# Fitting a nanobody to a DUF2314 domain

How does a small binder grip a surface where oily and charged side chains lie side by side? This site, on a DUF2314 domain-containing protein from Agrilactobacillus, mixes methionines and a tryptophan with lysines and glutamates. A nanobody must cover the greasy parts without stranding the charges.

Target sequence: MAYTLLNRTTLEKADHPSELQLATIDDKMTMVKLGFKAADGSLERMWVKVEAINGDQYRGKLINIPDRIEGLSEGDELNFTKDNIIAINNPQITYECKCADA

Starting nanobody: QVQLVESGGGLVQPRGSLRLSCAASGFTRGILAVSWYRQAPGKEREMVSTIFGHLGLTNYSDSVKGRFTISRDNAKNTVYLHMNSLKPEDTAVYYCNALSRDNGPWGQGTQVTVSS

Backbone model:
Amino acid sequence: MAYTLLNRTTLEKADHPSELQLATIDDKMTMVKLGFKAADGSLERMWVKVEAINGDQYRGKLINIPDRIEGLSEGDELNFTKDNIIAINNPQITYECKCADA
Amino acid sequence: QVQLVESGGGLVQPRGSLRLSCAASGFTRGILAVSWYRQAPGKEREMVSTIFGHLGLTNYSDSVKGRFTISRDNAKNTVYLHMNSLKPEDTAVYYCNALSRDNGPWGQGTQVTVSS
């Protein structure tokens, strides 16, 4: 396995989305940030365009070019859950504050 | 720092075409998505089109779908909006912005005027 996804509950609470923000996720315009932990323990935070939603399960396409994770490329599909989501962006929605992003 | 500059607007006849440019400079490795927005007099700014990543994943608002095309030239760090079949309702100032990083101040934009 080339990577695992970070669980957002391992982050400080100020650094991950609220339940209200999570509810805004759609499968049309939304991007979500996930943490990719490589086998050597290094962490790479990358964005995924959401393509499908089934309950708490999400599928999307990676839109970053990975620096460290071999076998992972921009455009690759991956599955994740809401617990993996550490940030959200939708260009049609005005978010109240983006200043806390890292 | 990413800086985006809009250009290519002008006066055009109905059913005409224009190509707008969104040129990026500065730290461009962090640009994940670029959106075009427009604002007509007396109306709120609205999203027109977005290009996600570098492989041509795109989406459009319903009002422009089928008439406008967004594209990206990665070598030039430039995103284009190709506008065809223009209507007077497309008259607006057009702005581009990079998503998911910095929502810095809007630029001056580029005026598109479609004569009636």
């Amino acid at each position: 396995m080339a990577y695992t996804l970070l669980n957002r509950t391992t982050l400080e609470k100020a650094d991950h989305p609220s339940e209200l923000q999570l509810a805004t996720i759609d499968d049309k315009m939304t991007m979500v940030k996930l943490g990719f932990k490589a086998a050597d323990g290094s962490l790479e935070r990358m964005w995924v365009k959401v393509e499908a939603i089934n309950g708490d399960q999400y599928r999307g396409k990676l839109i970053n070019i990975p620096d460290r994770i071999e076998g992972l490329s921009e455009g690759d599909e991956l599955n994740f859950t809401k617990d993996n989501i550490i940030a959200i962006n939708n260009p049609q929605i005005t978010y109240e504050c983006k200043c806390a992003d890292a | 720092q990413v800086q985006l500059v809009e250009s290519g607007g002008g006066l055009v006849q109905p059913r005409g075409s224009l190509r707008l440019s969104c040129a990026a400079s500065g730290f461009t490795r962090g640009i994940l998505a670029v959106s075009w927005y427009r604002q007509a007099p007396g109306k709120e700014r609205e999203m027109v089109s977005t290009i996600f990543g570098h492989l041509g994943l795109t989406n459009y608002s319903d009002s422009v779908k089928g008439r406008f095309t967004i594209s990206r030239d990665n070598a030039k760090n430039t995103v284009y909006l190709h506008m065809n079949s223009l209507k007077p309702e497309d008259t607006a100032v057009y702005y581009c912005n990079a998503l998911s990083r910095d929502n810095g101040p809007w630029g001056q934009g580029t005026q598109v005027t479609v004569s009636s």

All structures and binding effects described here are computed, and none is measured. Numbering runs sequentially along each chain, without an antibody scheme. Residues belong to the nanobody unless marked as the target's. Each step edits the current lead, initially the starting nanobody, and is compared with it.

## CDR2 and the charged strands

What does L57H + S100T do?

Prediction: The pair weakens binding. L57 in CDR2 rests against target K49, whereas the more polar histidine only grazes target K61, and F52 loses target M29. The lost packing may be the cost, since CDR3 position 100 makes no lasting contact either way.

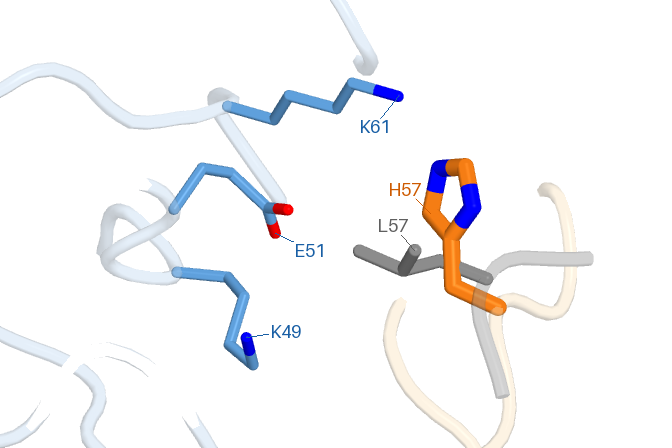
L57H near target K49, E51 and K61, with the old side chain gray, the new one orange and target residues blue. Here and below, any dashes link polar atoms that lie close in one sampled model; the description keeps to bonds found in a majority of the models.

How does G53M + S100Y fare?

Prediction: It is a poorer binder. G53 skims target I63 and E74, but neither new side chain finds a partner. The nanobody shifts, gaining CDR3 bonds to target W47 and K33 while losing F52's contact with target M29 and H54's backbone hydrogen bond to target E74.

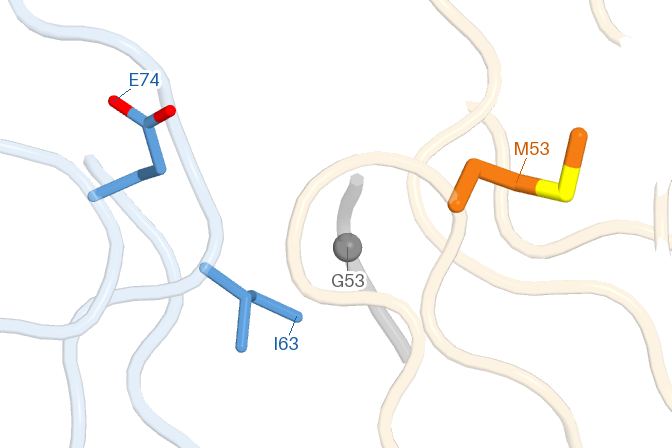
G53M beside target I63 and E74.

What follows from L57F + S100L?

Prediction: Affinity is expected to fall. F57 leaves target K49 for target K61, I63 and G75, while L100 brushes target W47. Broader contact does not help here, perhaps because K49 is the more useful partner.

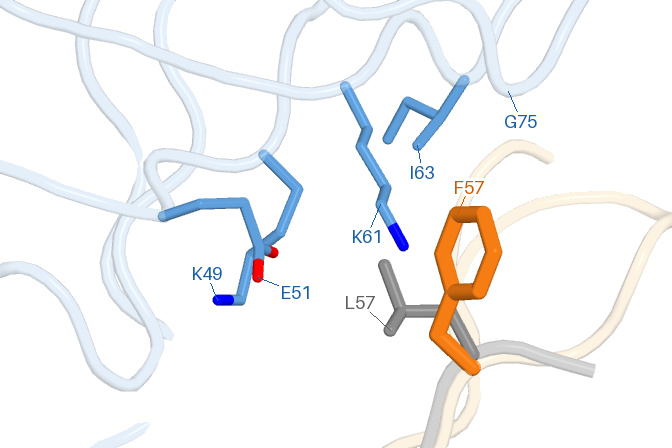
L57F among target K49, K61, I63 and G75.

What about A33E + T50H + L57N?

Prediction: This variant is far inferior by the score and cannot be placed reliably. In the current lead, A33 of CDR1 sits against target M31, and T50 lies near target M29 and P91. Larger polar groups may suit that oily patch badly, though no single edit can be blamed.

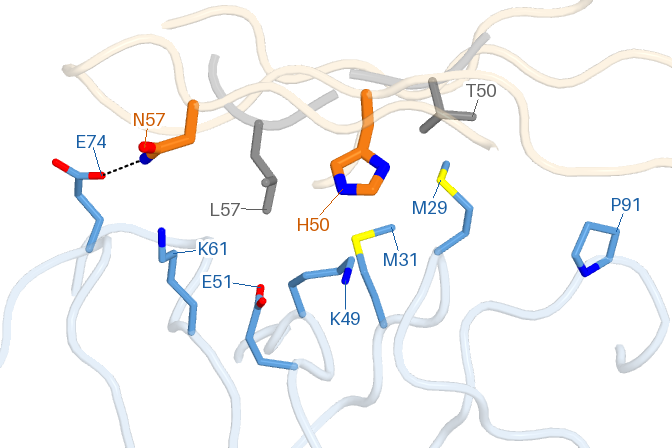
L57N and T50H with target M29, M31, K49 and P91.

How does the CDR2 tip respond to G53Y + L55K?

Prediction: Binding weakens sharply, and no dependable pose emerges. The edits replace a flexible glycine and a leucine lying against target E74. Lysine might seem a natural partner for that acid, but no such pairing can be established.

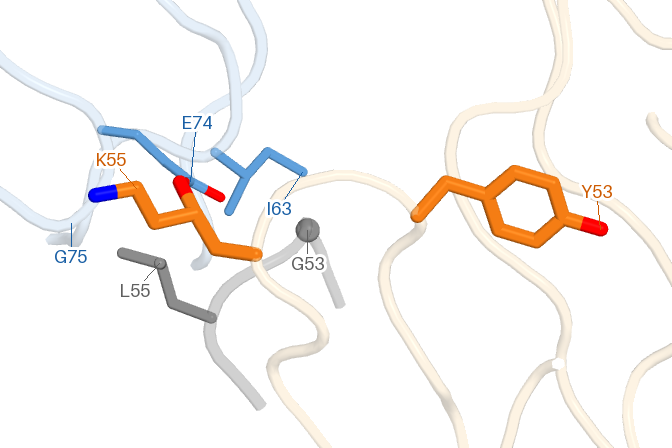
L55K and G53Y near target I63, E74 and G75.

What comes of L57E + S100L + N103G?

Prediction: Affinity is expected to stay about level. E57 replaces packing on target K49 with a salt bridge, but also approaches the like charge of target E51. L100 hardly reaches the target, and G103 has no steady contact. Despite further salt bridges from R29 and D102, the current lead stays.

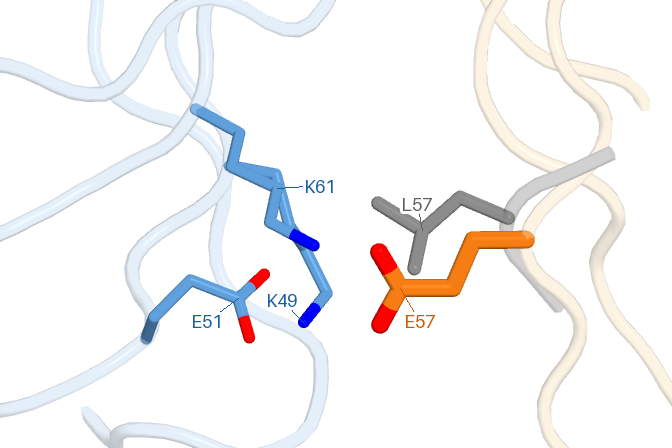
L57E with target K49, E51 and K61.

## The methionine patch and its rim

What is the effect of H54R + L99F?

Prediction: The pair strengthens binding and becomes the current lead. In CDR3, L99 touches target M31 and P91, while F99 keeps M31 and reaches target W47 and N89. T50 picks up target P91. R54 retains the packing and backbone bond to target E74 but loses histidine's other hydrogen bond. An aromatic ring beside methionine and tryptophan plausibly helps, although the edits are not tested separately.

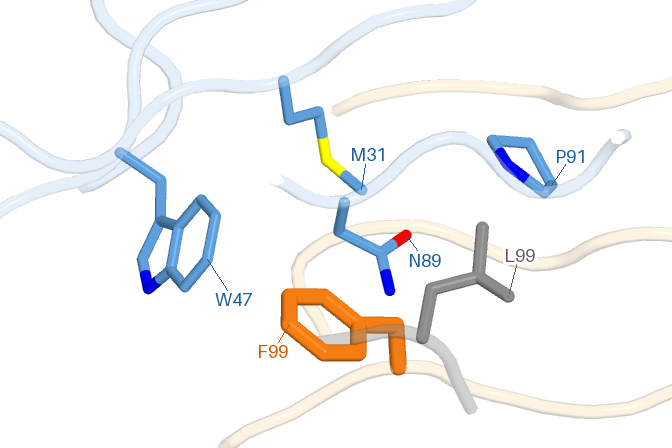
L99F with target M31, W47, N89 and P91.

Where does F52L + G53R + L55D lead?

Prediction: It gives a much poorer binder with no trustworthy pose. F52 normally spans target M29, M31 and K49. Shrinking that ring, replacing the glycine and introducing an acid near target E74 could each contribute.

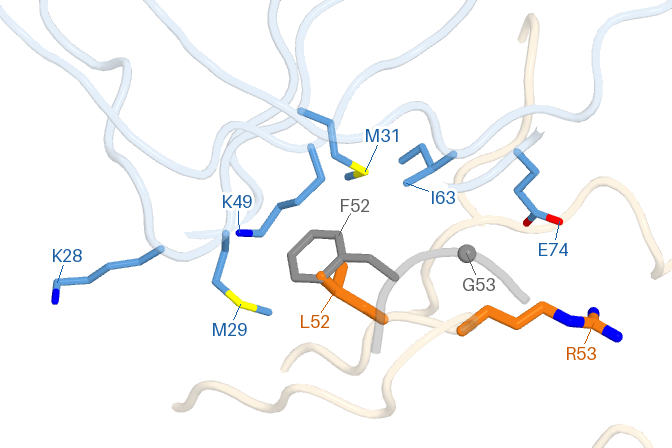
F52L and G53R near target M29, M31, K49 and E74.

What happens with S35G + F99R?

Prediction: The edits are expected to reduce affinity. R99 keeps target M31 and hydrogen-bonds to target N89, but gives up target W47. G35 loses serine's faint contact with target P91. The pose moves, and framework residues Y37 and M47 also release P91, losses that may outweigh the new bonds.

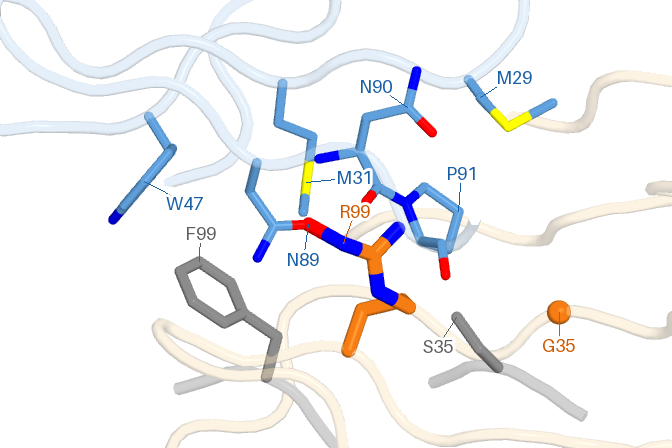
F99R and S35G with target M31, W47, N89 and P91.

How does L55R + N59H + N103L compare?

Prediction: It is inferior by the score. H59 still lies against target K28 and M29 but lacks asparagine's hydrogen bond to the K28 backbone. R55 adds a backbone bond to target E74, without a salt bridge. L103 reaches target P91 as M47 and T50 lose it, which may be a poor exchange.

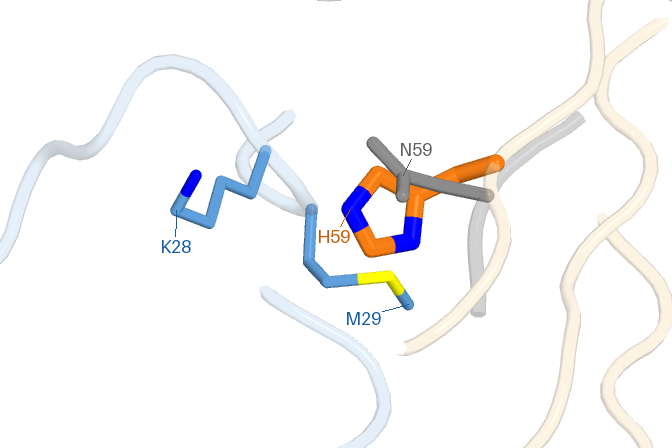
N59H beside target K28 and M29.

What does R29N + F52Y + F99Y bring?

Prediction: Binding weakens. Y52 keeps phenylalanine's contacts, adds target I63 and bonds to the backbone of target M29. Y99 trades target W47 for target P91, and position 29 remains unengaged. Losing W47 or burying hydroxyl groups might account for the decline.

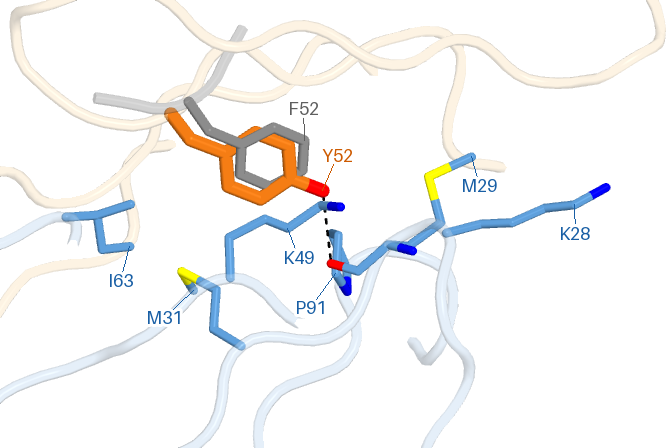
F52Y with target M29, M31, K49 and I63.

How does G53L + N103L turn out?

Prediction: The variant is a far poorer binder. Neither leucine engages the target firmly. L55 moves from target E74 to target I63, R54 loses its backbone bond to E74, and A33 leaves target M31. The damage therefore appears indirect.

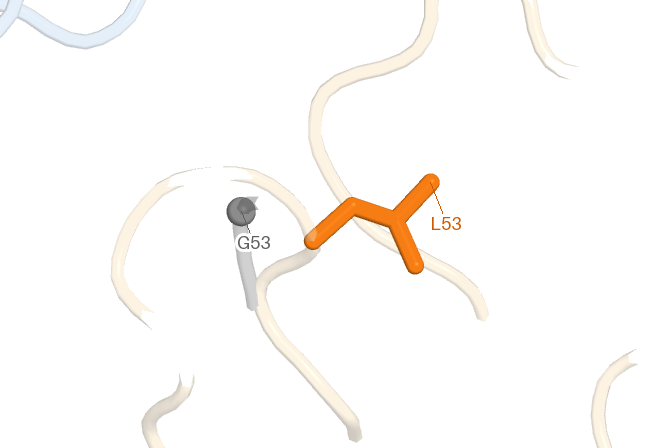
G53L, with the old binder laid onto the new pose and no target residue close enough to draw.

What results from R54G + F99S?

Prediction: Affinity is expected to drop steeply, and the pose becomes uncertain. The edits remove both the side chain lying on target E74 and the ring covering target M31, W47 and N89. Glycine and serine are probably too small to replace them.

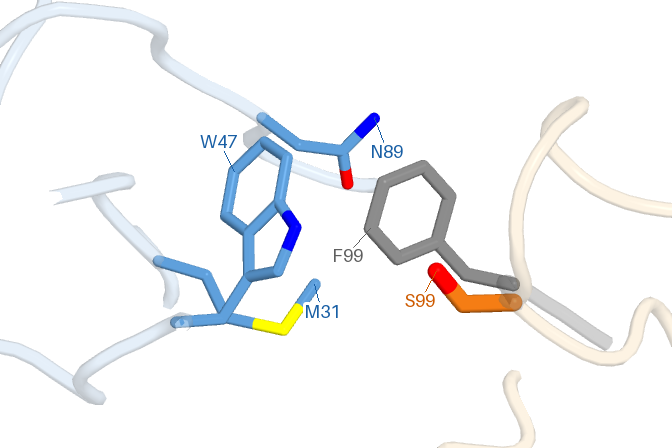
F99S near target M31, W47 and N89, with the variant laid onto the earlier design's pose.

## Around the target's lysines

What does L57E + R101N change?

Prediction: This better binder becomes the current lead. L57 packs against target K49 and K61, whereas E57 both packs and forms a salt bridge with K49, still close to target E51. R101 has no stable partner, but the shorter, neutral N101 hydrogen-bonds to target K33 and W47. Since L57E also appears in an earlier tie, N101 may be important, though the accompanying residues differ.

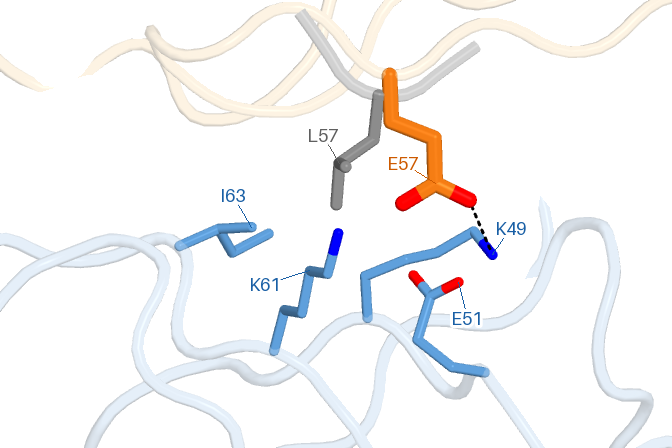
L57E among target K49, E51, K61 and I63.

What is the outcome of E57Q + N59R?

Prediction: Binding is essentially unchanged, so the current lead remains. Q57 exchanges the salt bridge to target K49 for a hydrogen bond to target E51, removing a repulsion. R59 preserves the contacts with target K28 and M29 but brings positive charge near K49. These effects may cancel.

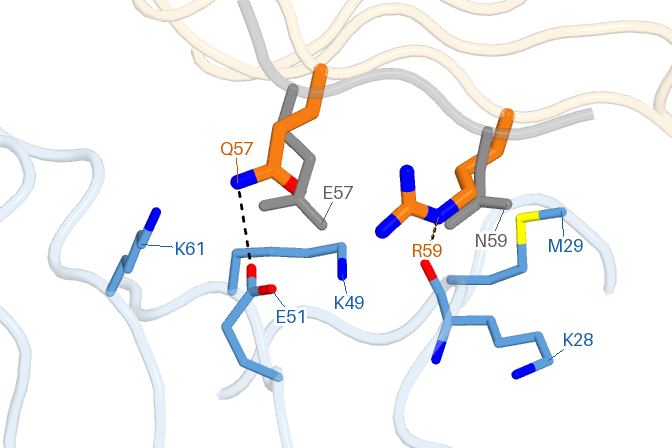
N59R and E57Q with target K28, M29, K49 and E51.

How does F52V + F99M perform?

Prediction: The pair weakens binding. V52 keeps target M31 and gains target I63, but loses target M29 and K49. M99 retains the ring's partners, while N101 loses its bond to target K33. Valine's shorter reach is a plausible cause.

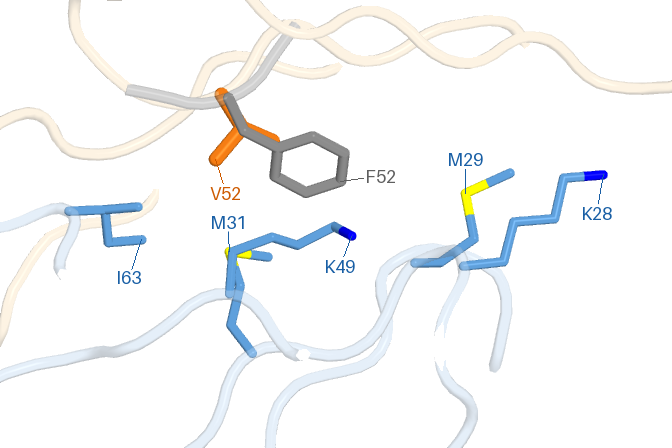
F52V with target M29, M31, K49 and I63.

What do we get from L55I + N103G + G104M?

Prediction: It ties by the score and is not carried forward. L55 only skirts target E74 and G75, whereas I55 settles against target K61 and I63. G103 and M104 hold nothing, and N101 swaps target K33 and W47 for target N64. A gain in CDR2 may be offset in CDR3.

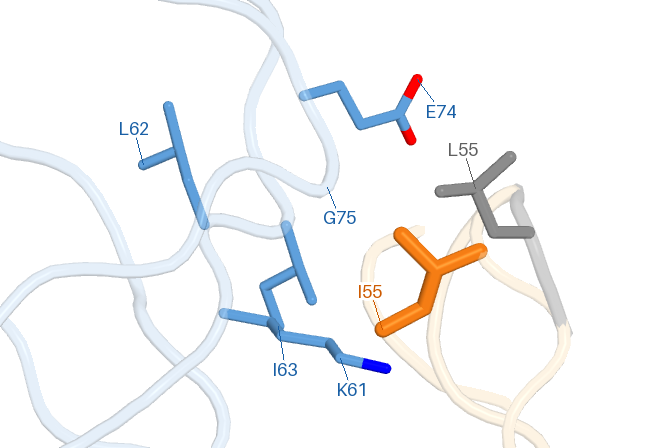
L55I near target K61, I63, E74 and G75.

And what of G30S + G53M + L55I?

Prediction: The combination is expected to enhance affinity and becomes the current lead. I55 moves in from the edge to pack against target I63 and the hydrocarbon stems of target K49 and K61. E57 adds a salt bridge to target K61, and R54 gains target I63 while losing its backbone bond to target E74. S30 and M53 make no lasting contact, so any contribution from them is probably indirect.

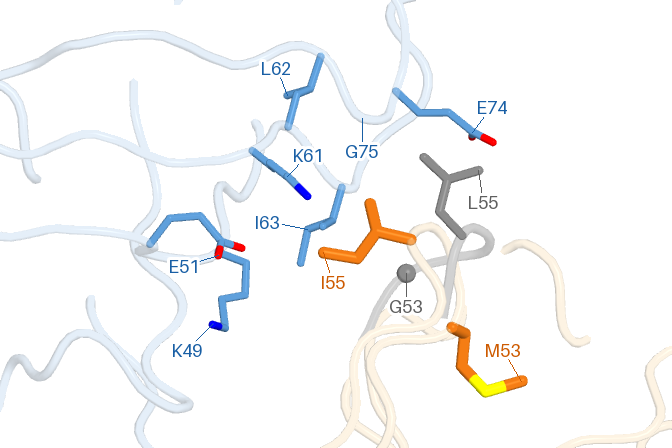
L55I and G53M with target K49, K61, I63 and E74.

## The assembled interface

The best design carries G30S + G53M + H54R + L55I + L57E + L99F + R101N. It is a far better predicted binder than the start, and its interface is modelled with confidence.

Final nanobody: QVQLVESGGGLVQPRGSLRLSCAASGFTRSILAVSWYRQAPGKEREMVSTIFMRIGETNYSDSVKGRFTISRDNAKNTVYLHMNSLKPEDTAVYYCNAFSNDNGPWGQGTQVTVSS

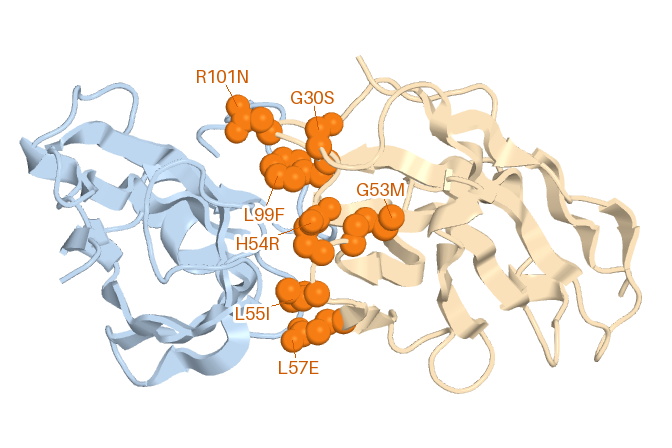
The whole complex, with the target pale blue, the nanobody pale orange and side chains that differ from the start as orange spheres.

What does this target want from a binder?

The predictions favor a hydrophobic center: F52 across target M29, M31 and K49, F99 on target M31, W47 and N89, and a small A33 against M31. L32 adds packing on target W47 and I63, while framework Y37 and M47 hold target P91.

Around that center, they favor matched partners. R54 forms a salt bridge with target E74, I55 supplies branched packing, and E57 pairs with target K49 and K61, although glutamine there ties when accompanied by R59. N59 bonds to the backbone of target K28, and N101 to target K33 and W47.

They disfavor combinations that shrink F52 or F99, make either more polar, or put charge at position 55. Position 53 calls for caution, since most variants replacing its glycine fare worse, yet methionine appears in the best design. Positions 100, 103 and 104 show no clear benefit from added bulk. Because every step combines edits, these preferences remain inferences.